Designing a minibinder against a polymerase nucleotidyl transferase domain

The target is a polymerase nucleotidyl transferase domain-containing protein from Chloroflexota.

Target sequence: MIGLLSGPGGGMKPCDNITAYQVLVDALAGHFGERLKMVILFGSQSRGEARPDSDHDIFVVIEGLPQDPLARQRAVMAPLLPELLRLPARLSVIAKTPGELLGNLTPLVIDICTDGISLYGQAYFETLPAKVMQALREADLQRRRLAGAWMWMFPILPKKEWSVTWEGYRERG

Starting binder sequence: MSTFSEDDIKEYIAFKLQKFGNKYTHKAIKGESIDGFEKDYDKLIKKLKKIVKIWKKNPKNIVAPSF

Backbone model:
């Protein structure tokens, strides 16, 4: 889990976001090179629900990241620090490795695949949403507003144990 | 044996708490008013408690909250 504070000057305007996101992508790609697989905008910005004080939520997939959360945060944020004044005022970055992304289908990844906007690595990203949407459809999961958040929920509670993975929806007796 | 785990809920909670901290740290640095702090904090904690209760009470109907 990674957060970023920007200097004075306040939040980004919608028309400024493209340039700031390009600065973000360029800094990460310049530092990580081929290890950087994709950069995805998610959260309220990607859903068109952002308020003026909303963060810019960024999901990145980078090969070879440390497992320790603090070390990971430092590694990912380090190339962004020199560009701080050119980045969105409030960034929140989550970073995963390819193995973490592809090894388990999580609520975060479902959100990325349903609402996310690719800023970098579209070819890497583009095949994932179809797999997620098919799994959600097989499970008959539906989106509902609860506790101030959109949630994927079963309209009828499964009577058997279930799983949702990159392989799809399964029920077991 | 759902795919949605305790680690998934921990990740959601940690991310939401981090965003709350970022908001109010940013306001403090810019000299903006923090008159919403207590209300926002109470609302966030109430939301997180509700999501945790939903997850604990019904693992078979585990929800995937949007971030």
């Amino acid at each position: 889990m990674i957060g970023l504070l920007s200097g004075p000057g306040g939040g980004m305007k919608p028309c400024d976001n493209i340039t700031a996101y390009q600065v973000l992508v360029d800094a990460l790609a310049g530092h990580f090179g081929e290890r950087l697989k994709m950069v995805i905008l998610f959260g309220s910005q990607s859903r068109g629900e952002a308020r003026p004080d909303s963060d810019h939520d960024i999901f990145v997939v980078i090969e070879g990241l440390p497992q320790d959360p603090l070390a990971r945060q430092r590694a990912v944020m380090a190339p962004l620090l020199p560009e701080l004044l050119r980045l969105p005022a409030r960034l929140s970055v989550i970073a995963k490795t390819p193995g973490e992304l592809l090894g388990n289908l999580t609520p975060l990844v479902i959100d990325i695949c349903t609402d996310g906007i690719s800023l970098y690595g579209q070819a890497y990203f583009e095949t994932l949403p179809a797999k997620v949407m098919q799994a959600l459809r097989e499970a008959d999961l539906q989106r509902r507003r609860l506790a101030g958040a959109w949630m994927w929920m079963f309209p009828i509670l499964p009577k058997k144990e279930w799983s949702v993975t990159w392989e799809g929806y399964r029920e077991r007796g | 044996m759902s795919t949605f785990s305790e680690d998934d809920i921990k990740e959601y909670i940690a991310f939401k708490l981090q965003k709350f901290g970022n908001k109010y740290t940013h306001k403090a640095i810019k000299g903006e008013s923090i008159d919403g702090f207590e209300k926002d904090y109470d609302k966030l904690i109430k939301k997180l408690k509700k999501i945790v209760k939903i997850w604990k009470k019904n693992p078979k109907n585990i929800v995937a909250p949007s971030f």

Every structure and every change in binding described here comes from computation, and none has been measured.

What happens when the binder receives p.Ile51Ala in its second helix and p.Phe67Ile at its C-terminus? The pair is predicted to diminish binding. Ile51 rests against the target's Ala147 and Met151, whereas alanine finds no lasting partner. Ile67 keeps the contacts with the target's Leu108 and Asp111 but gives up Phe42 and Pro107. Smaller side chains probably leave nonpolar surface uncovered, though either replacement could be responsible. The starting design stays.

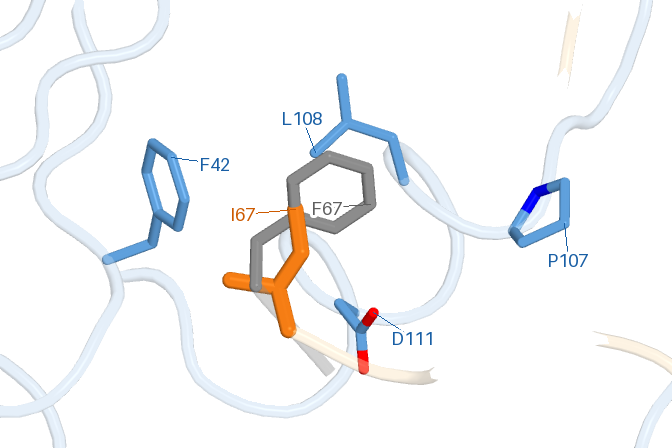
The p.Phe67Ile site, with the old side chain in gray, the new one in orange, and target residues Phe42, Pro107, Leu108 and Asp111 in blue. Each close-up shows one of several predicted models, with close polar atoms joined by dashes; a bond that most other predictions lack is treated as absent in the text.

How about p.Ile62Val and p.Ala64Gly, just before and within the binder's short strand? Together they are predicted to boost binding. Ile62 only grazes the target's Trp152, while valine settles against Met151 and Met153. Gly64 gives up alanine's packing on the target's Pro107, Ile110 and Trp152, but retains the backbone hydrogen bond with Trp152. The strand may fit more comfortably this way, although neither replacement can be credited alone. This variant becomes the best design so far.

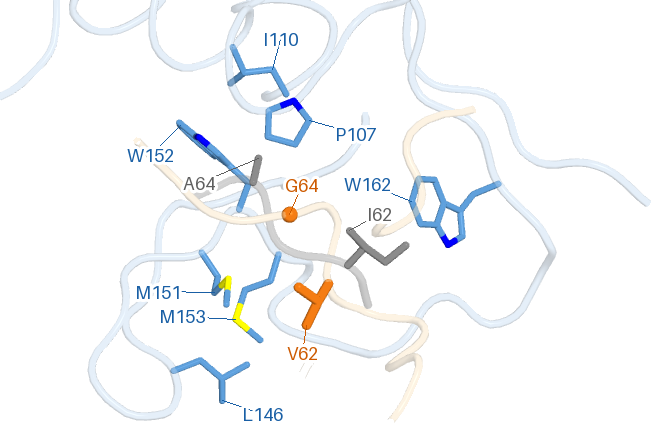
The p.Ile62Val and p.Ala64Gly sites, with target residues including Pro107, Met151, Trp152 and Met153.

Does p.Lys60His, in the loop leading to that strand, make a difference? Predicted binding is essentially unchanged. Both residues hydrogen-bond to the target's Trp162 through their own backbone, which asks little of the side chain. Lysine stays.

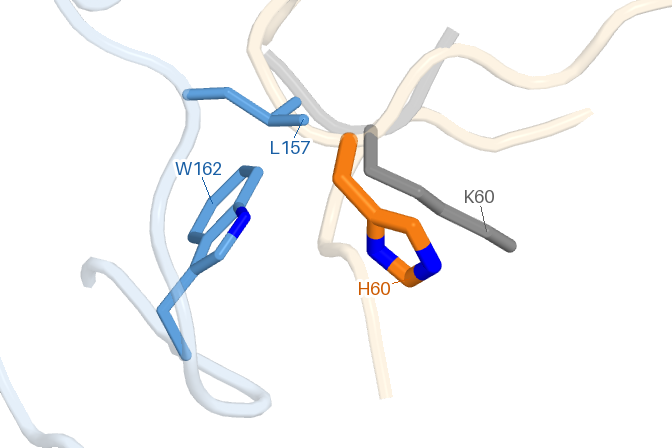
The p.Lys60His site beside target residues Leu157 and Trp162.

And p.Lys60Tyr at the same position? It is predicted neither to stabilize nor to destabilize the complex appreciably. Tyrosine keeps the bond to the target's Trp162, lies against Leu157, Pro158, Lys160 and Trp162, and hydrogen-bonds to the backbone of Lys160 and Glu161. The contacts do not explain why so much extra touching brings no gain. Lys60 is again retained.

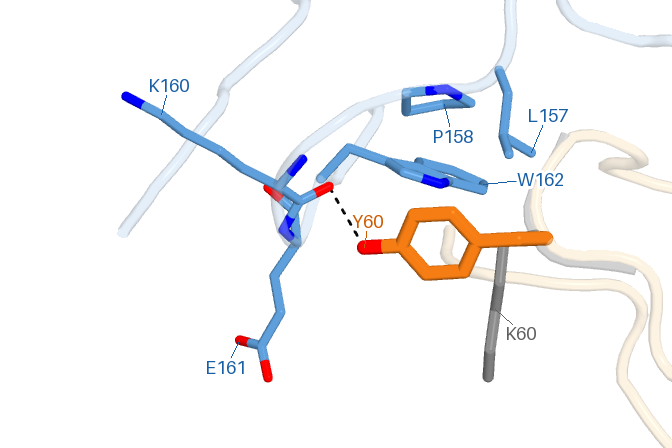
The p.Lys60Tyr site with target residues Leu157, Pro158, Lys160, Glu161 and Trp162.

What follows from p.Asn22Lys in the first helix together with p.Lys47Gln in the second? This variant is predicted to destabilize the complex severely. Asn22 hydrogen-bonds to the target's Ser92 and to the backbone of Leu91, and lysine keeps only the latter. Lys47 merely brushes the target's Gly148 and Ala149, while glutamine bonds to the Gly148 backbone. The lost Ser92 bond or the new charge at position 22 may be costly, but the two replacements cannot be separated. Neither is kept.

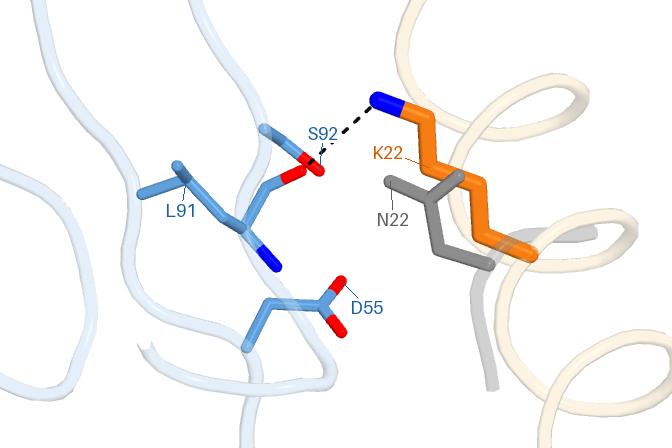
The p.Asn22Lys site with target residues Asp55, Leu91 and Ser92.

What of p.Glu6Asp, near the start of the first helix? Binding is predicted to stay about where it is. Neither acid makes a persistent contact with the target, so shortening the side chain plausibly matters little. Glu6 remains.

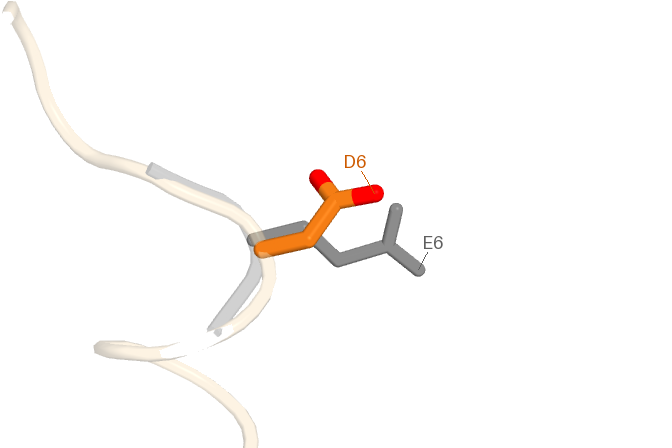
The p.Glu6Asp site, with no target residue near enough to be drawn.

How does the complex respond to p.Asn22Tyr? The replacement is predicted to stabilize it. Tyrosine trades asparagine's hydrogen bonds to the target's Leu91 and Ser92 for one to the backbone of Pro88, and it nestles among Met77, Leu84, Ala89, Arg90 and Leu91. One helical turn along, the binder's His26 gains packing on the target's Leu84 and bonds to the backbone of Leu84 and Leu87. An aromatic ring with a polar tip seems well suited to this largely nonpolar patch. Tyr22 joins Val62 and Gly64 in the best design so far.

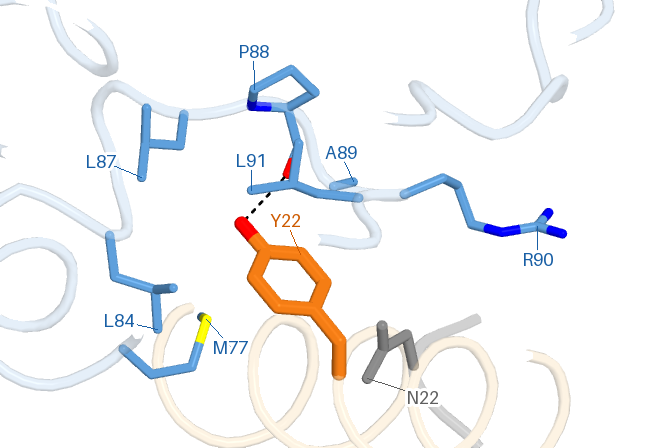
The p.Asn22Tyr site among target residues including Met77, Leu84, Pro88, Ala89 and Leu91.

Now what if p.Tyr22Trp is combined with p.Phe4Leu in the binder's N-terminal loop? A steep fall in binding is predicted. Tryptophan keeps the bond to the target's Pro88 and much of tyrosine's packing, reaching Leu80 and Leu87 while leaving Arg90. Leu4 loses phenylalanine's contact with the target's Met151, and the binder's Ile51 parts from that methionine too. The bulkier ring, the loss around Met151, or both could be at fault. Phe4 and Tyr22 stay.

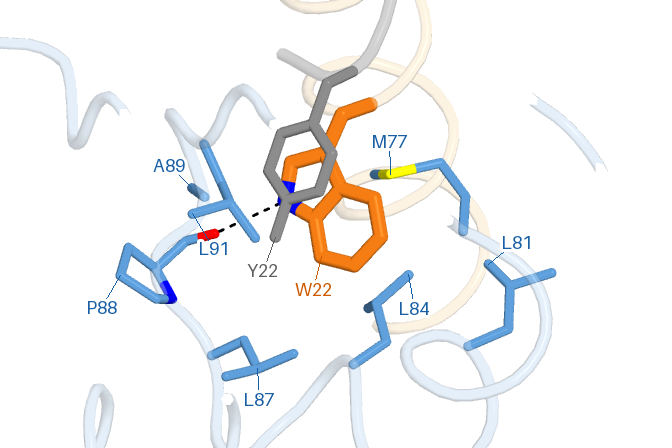
The p.Tyr22Trp site among target residues including Met77, Leu84, Leu87, Pro88 and Leu91.

Consider p.Glu11Tyr in the first helix with p.Pro65Phe in the strand: how do they fare? They are predicted to destabilize the complex. Glu11 forms a salt bridge with the target's Lys96, which tyrosine exchanges for packing on Ile94 and Leu108. Pro65 only skims the target around Trp150, whereas phenylalanine leans on Ala149 and Met151. Meanwhile the binder's Phe15 loses the target's Phe42 and Asp57. The new packing apparently fails to repay these losses, though the blame cannot be apportioned. Both replacements are dropped.

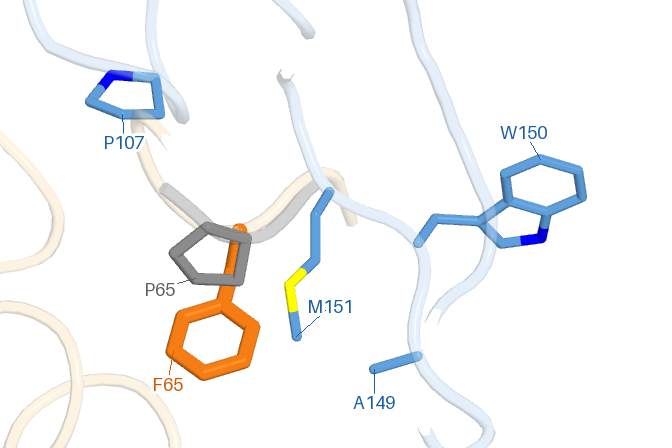
The p.Pro65Phe site with target residues Pro107, Ala149, Trp150 and Met151.

What does reversing a charge in the first helix with p.Asp8Arg do? It is predicted to diminish binding. Both side chains sit against the target's Pro107, so the local contacts offer no explanation. Farther away, the binder's Phe4 and Ile51 both lose the target's Met151, which hints at a shift in how the binder sits. Asp8 is kept.

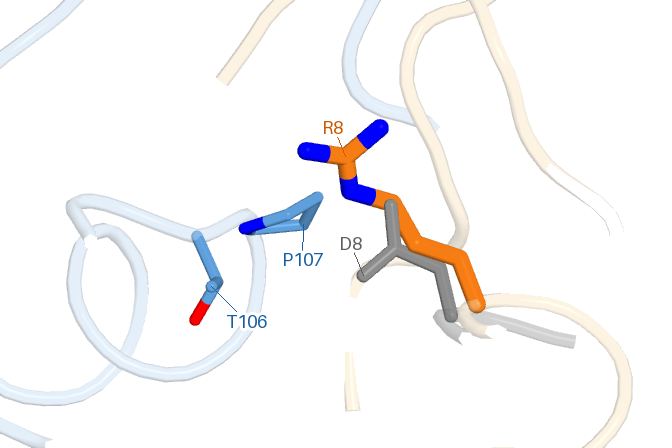
The p.Asp8Arg site beside target residues Thr106 and Pro107.

What is the effect of p.Pro65Asp on its own? The complex is predicted to be greatly destabilized. In place of proline's light contacts, aspartate touches the target's Ala149 and bonds through its backbone to Asp111. The binder's Ile51, however, loses the target's Ala149 and Met151, and Phe4 moves from Met151 to Pro107. Since both variants that remove this proline fare worse, its rigid ring may help shape the strand, and an acid beside Asp111 may add a penalty. Pro65 stays.

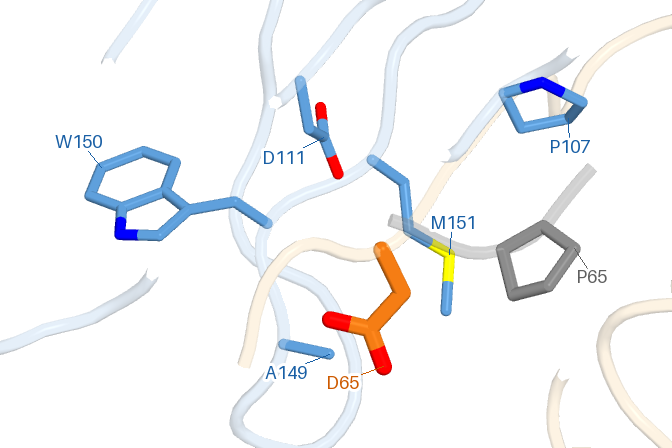
The p.Pro65Asp site with target residues Pro107, Asp111, Ala149, Trp150 and Met151.

How about exchanging one polar residue for another in the first helix, with p.His26Gln? This is predicted to diminish binding sharply. His26 hydrogen-bonds to the backbone of the target's Leu84 and Leu87 and rests on Leu84 and Ala89. Glutamine retains only Ala89, and the binder's Tyr22 loses Leu84 as well. The flat imidazole ring probably holds its polar atoms in a geometry that a flexible amide does not reproduce. His26 is retained.

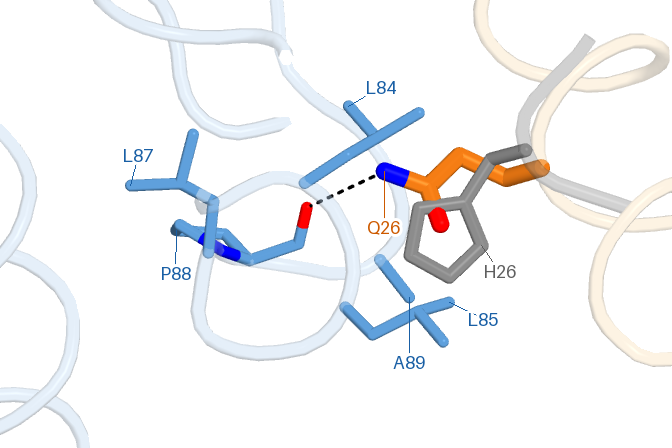
The p.His26Gln site with target residues Leu84, Leu85, Leu87, Pro88 and Ala89.

What comes of p.Ser66Asp, just beyond the binder's strand? A large loss of binding is predicted. Ser66 hydrogen-bonds to the target's Asp111 and Arg143 and pairs backbone to backbone with Trp150. Aspartate keeps that pairing, forms a salt bridge with Arg143 and bonds to Trp152, but it brings a negative charge close to Asp111 and Asp115. The binder's Met1 also loses the target's Leu105, Ile110 and Val164. Repulsion likely outweighs the salt bridge, whereas a neutral hydroxyl can serve acid and base alike. Ser66 stays.

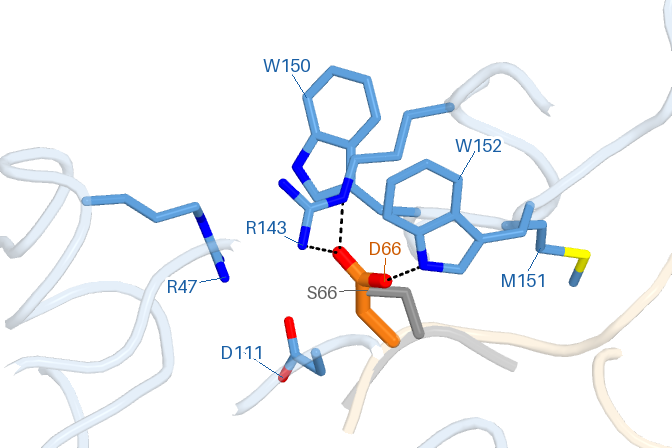
The p.Ser66Asp site with target residues including Asp111, Arg143, Trp150 and Trp152.

Does p.Gln18Glu, a swap of similar shapes in the first helix, matter? It is predicted to destabilize the complex. Gln18 hydrogen-bonds to the backbone of the target's Val93, while glutamate loses that bond and lies against Gln73. An amide can donate a hydrogen bond and a carboxylate cannot, which may account for the difference. Glutamine is kept.

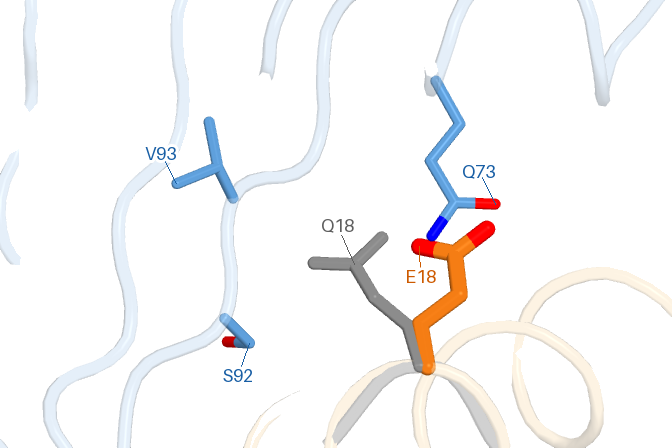
The p.Gln18Glu site with target residues Gln73, Ser92 and Val93.

Back in the N-terminal loop, what does p.Phe4Asn do? Binding is predicted to diminish. Asparagine, like leucine earlier, holds no lasting target contact where phenylalanine reaches Met151, and the binder's Ile51 again loses that methionine. The large ring may help organize this nonpolar cluster. Its own contact is unlikely to be the whole story, because that also vanishes with p.Lys60His at no apparent cost. Phe4 remains.

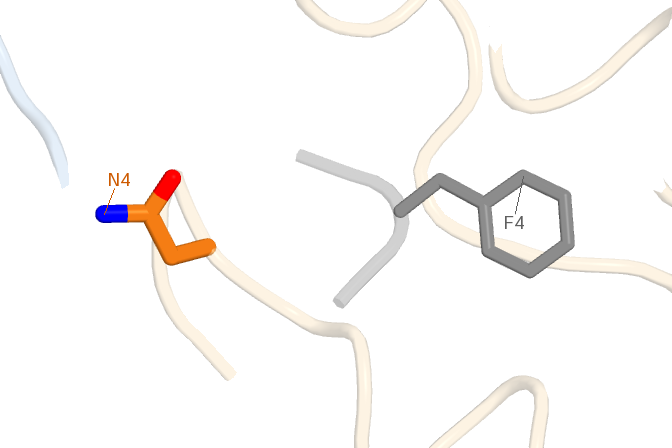
The p.Phe4Asn site, with the old binder laid onto the new pose and no target residue near enough to be drawn.

What about p.Ile29Val in the first helix, paired with p.Asn61Phe in the loop before the strand? The variant is predicted to destabilize the complex. Valine preserves isoleucine's contacts with the target's Leu84 and Leu85. Phe61 loses asparagine's backbone hydrogen bond with the target's Phe154 and only grazes Met153. That points toward position 61, without clearing the valine. Neither replacement is carried forward.

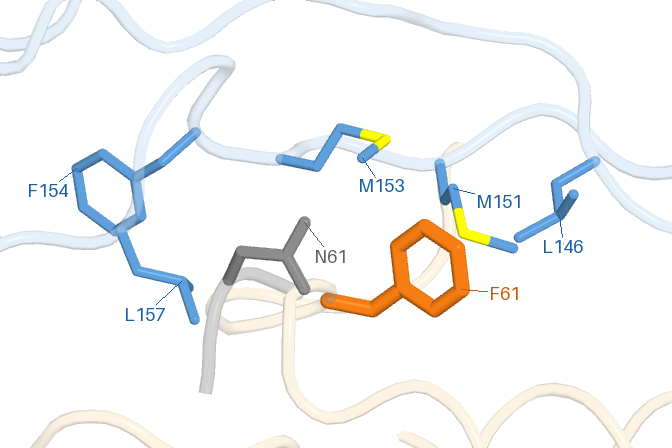
The p.Asn61Phe site with target residues including Met153, Phe154 and Leu157.

And how does p.Asn61Ile fare alone? It is predicted to diminish binding. Isoleucine keeps the backbone bond with the target's Phe154 and adds packing on Phe154 and Leu157, but the binder's Met1 loses the target's Thr106, Pro107 and Ile110. A missing backbone bond therefore cannot explain both results at position 61. Asparagine may suit the loop's shape better than either bulky nonpolar residue, and it stays.

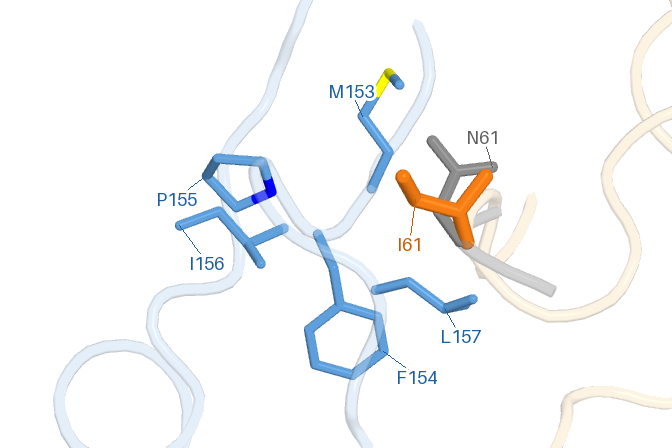
The p.Asn61Ile site with target residues Met153, Phe154, Pro155, Ile156 and Leu157.

The best design overall carries p.Asn22Tyr, p.Ile62Val and p.Ala64Gly. It is predicted to bind far better than the starting design, and its interface is modelled with confidence.

Final binder sequence: MSTFSEDDIKEYIAFKLQKFGYKYTHKAIKGESIDGFEKDYDKLIKKLKKIVKIWKKNPKNVVGPSF

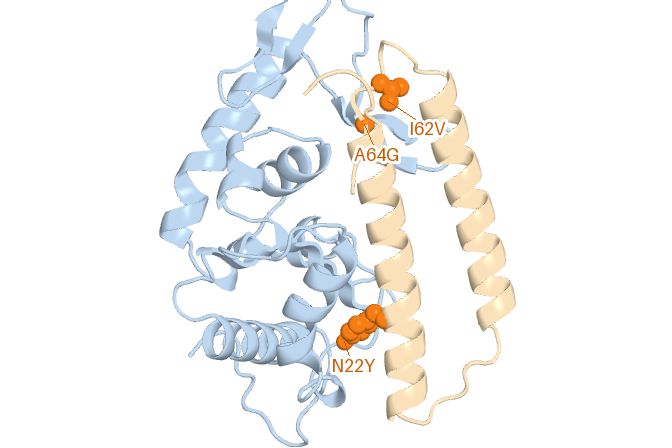
The whole final complex, with the target in pale blue, the binder in pale orange and the side chains that differ from the start as orange spheres.

So what does this target want from a binder? Along the binder's first helix, the predictions favor tyrosine at 22 and histidine at 26, rings that cover the target's patch around Leu84 and Ala89 while hydrogen-bonding to its backbone. They also favor a neutral amide at 18, facing the target's Val93. The binder's Glu11 and Lys19 supply salt bridges and Phe15 supplies nonpolar packing, although none of these is tested alone.

At the binder's strand, the predictions favor backbone pairing with the target's Trp150, Trp152 and Phe154, using asparagine at 61, valine at 62 together with glycine at 64, proline at 65 and a small neutral hydroxyl at 66. Large nonpolar residues at binder positions 4 and 51, around the target's Met151, and at 67, against Leu108, appear worth keeping. Positions 6 and 60 tolerate the replacements tried.

The predictions disfavor acids at binder positions 18, 65 and 66, arginine at 8, glutamine at 26 and bulky nonpolar residues at 61. They also caution against adding contacts for their own sake, since a new patch of packing or a salt bridge can bring nothing, or come at the expense of the fit elsewhere.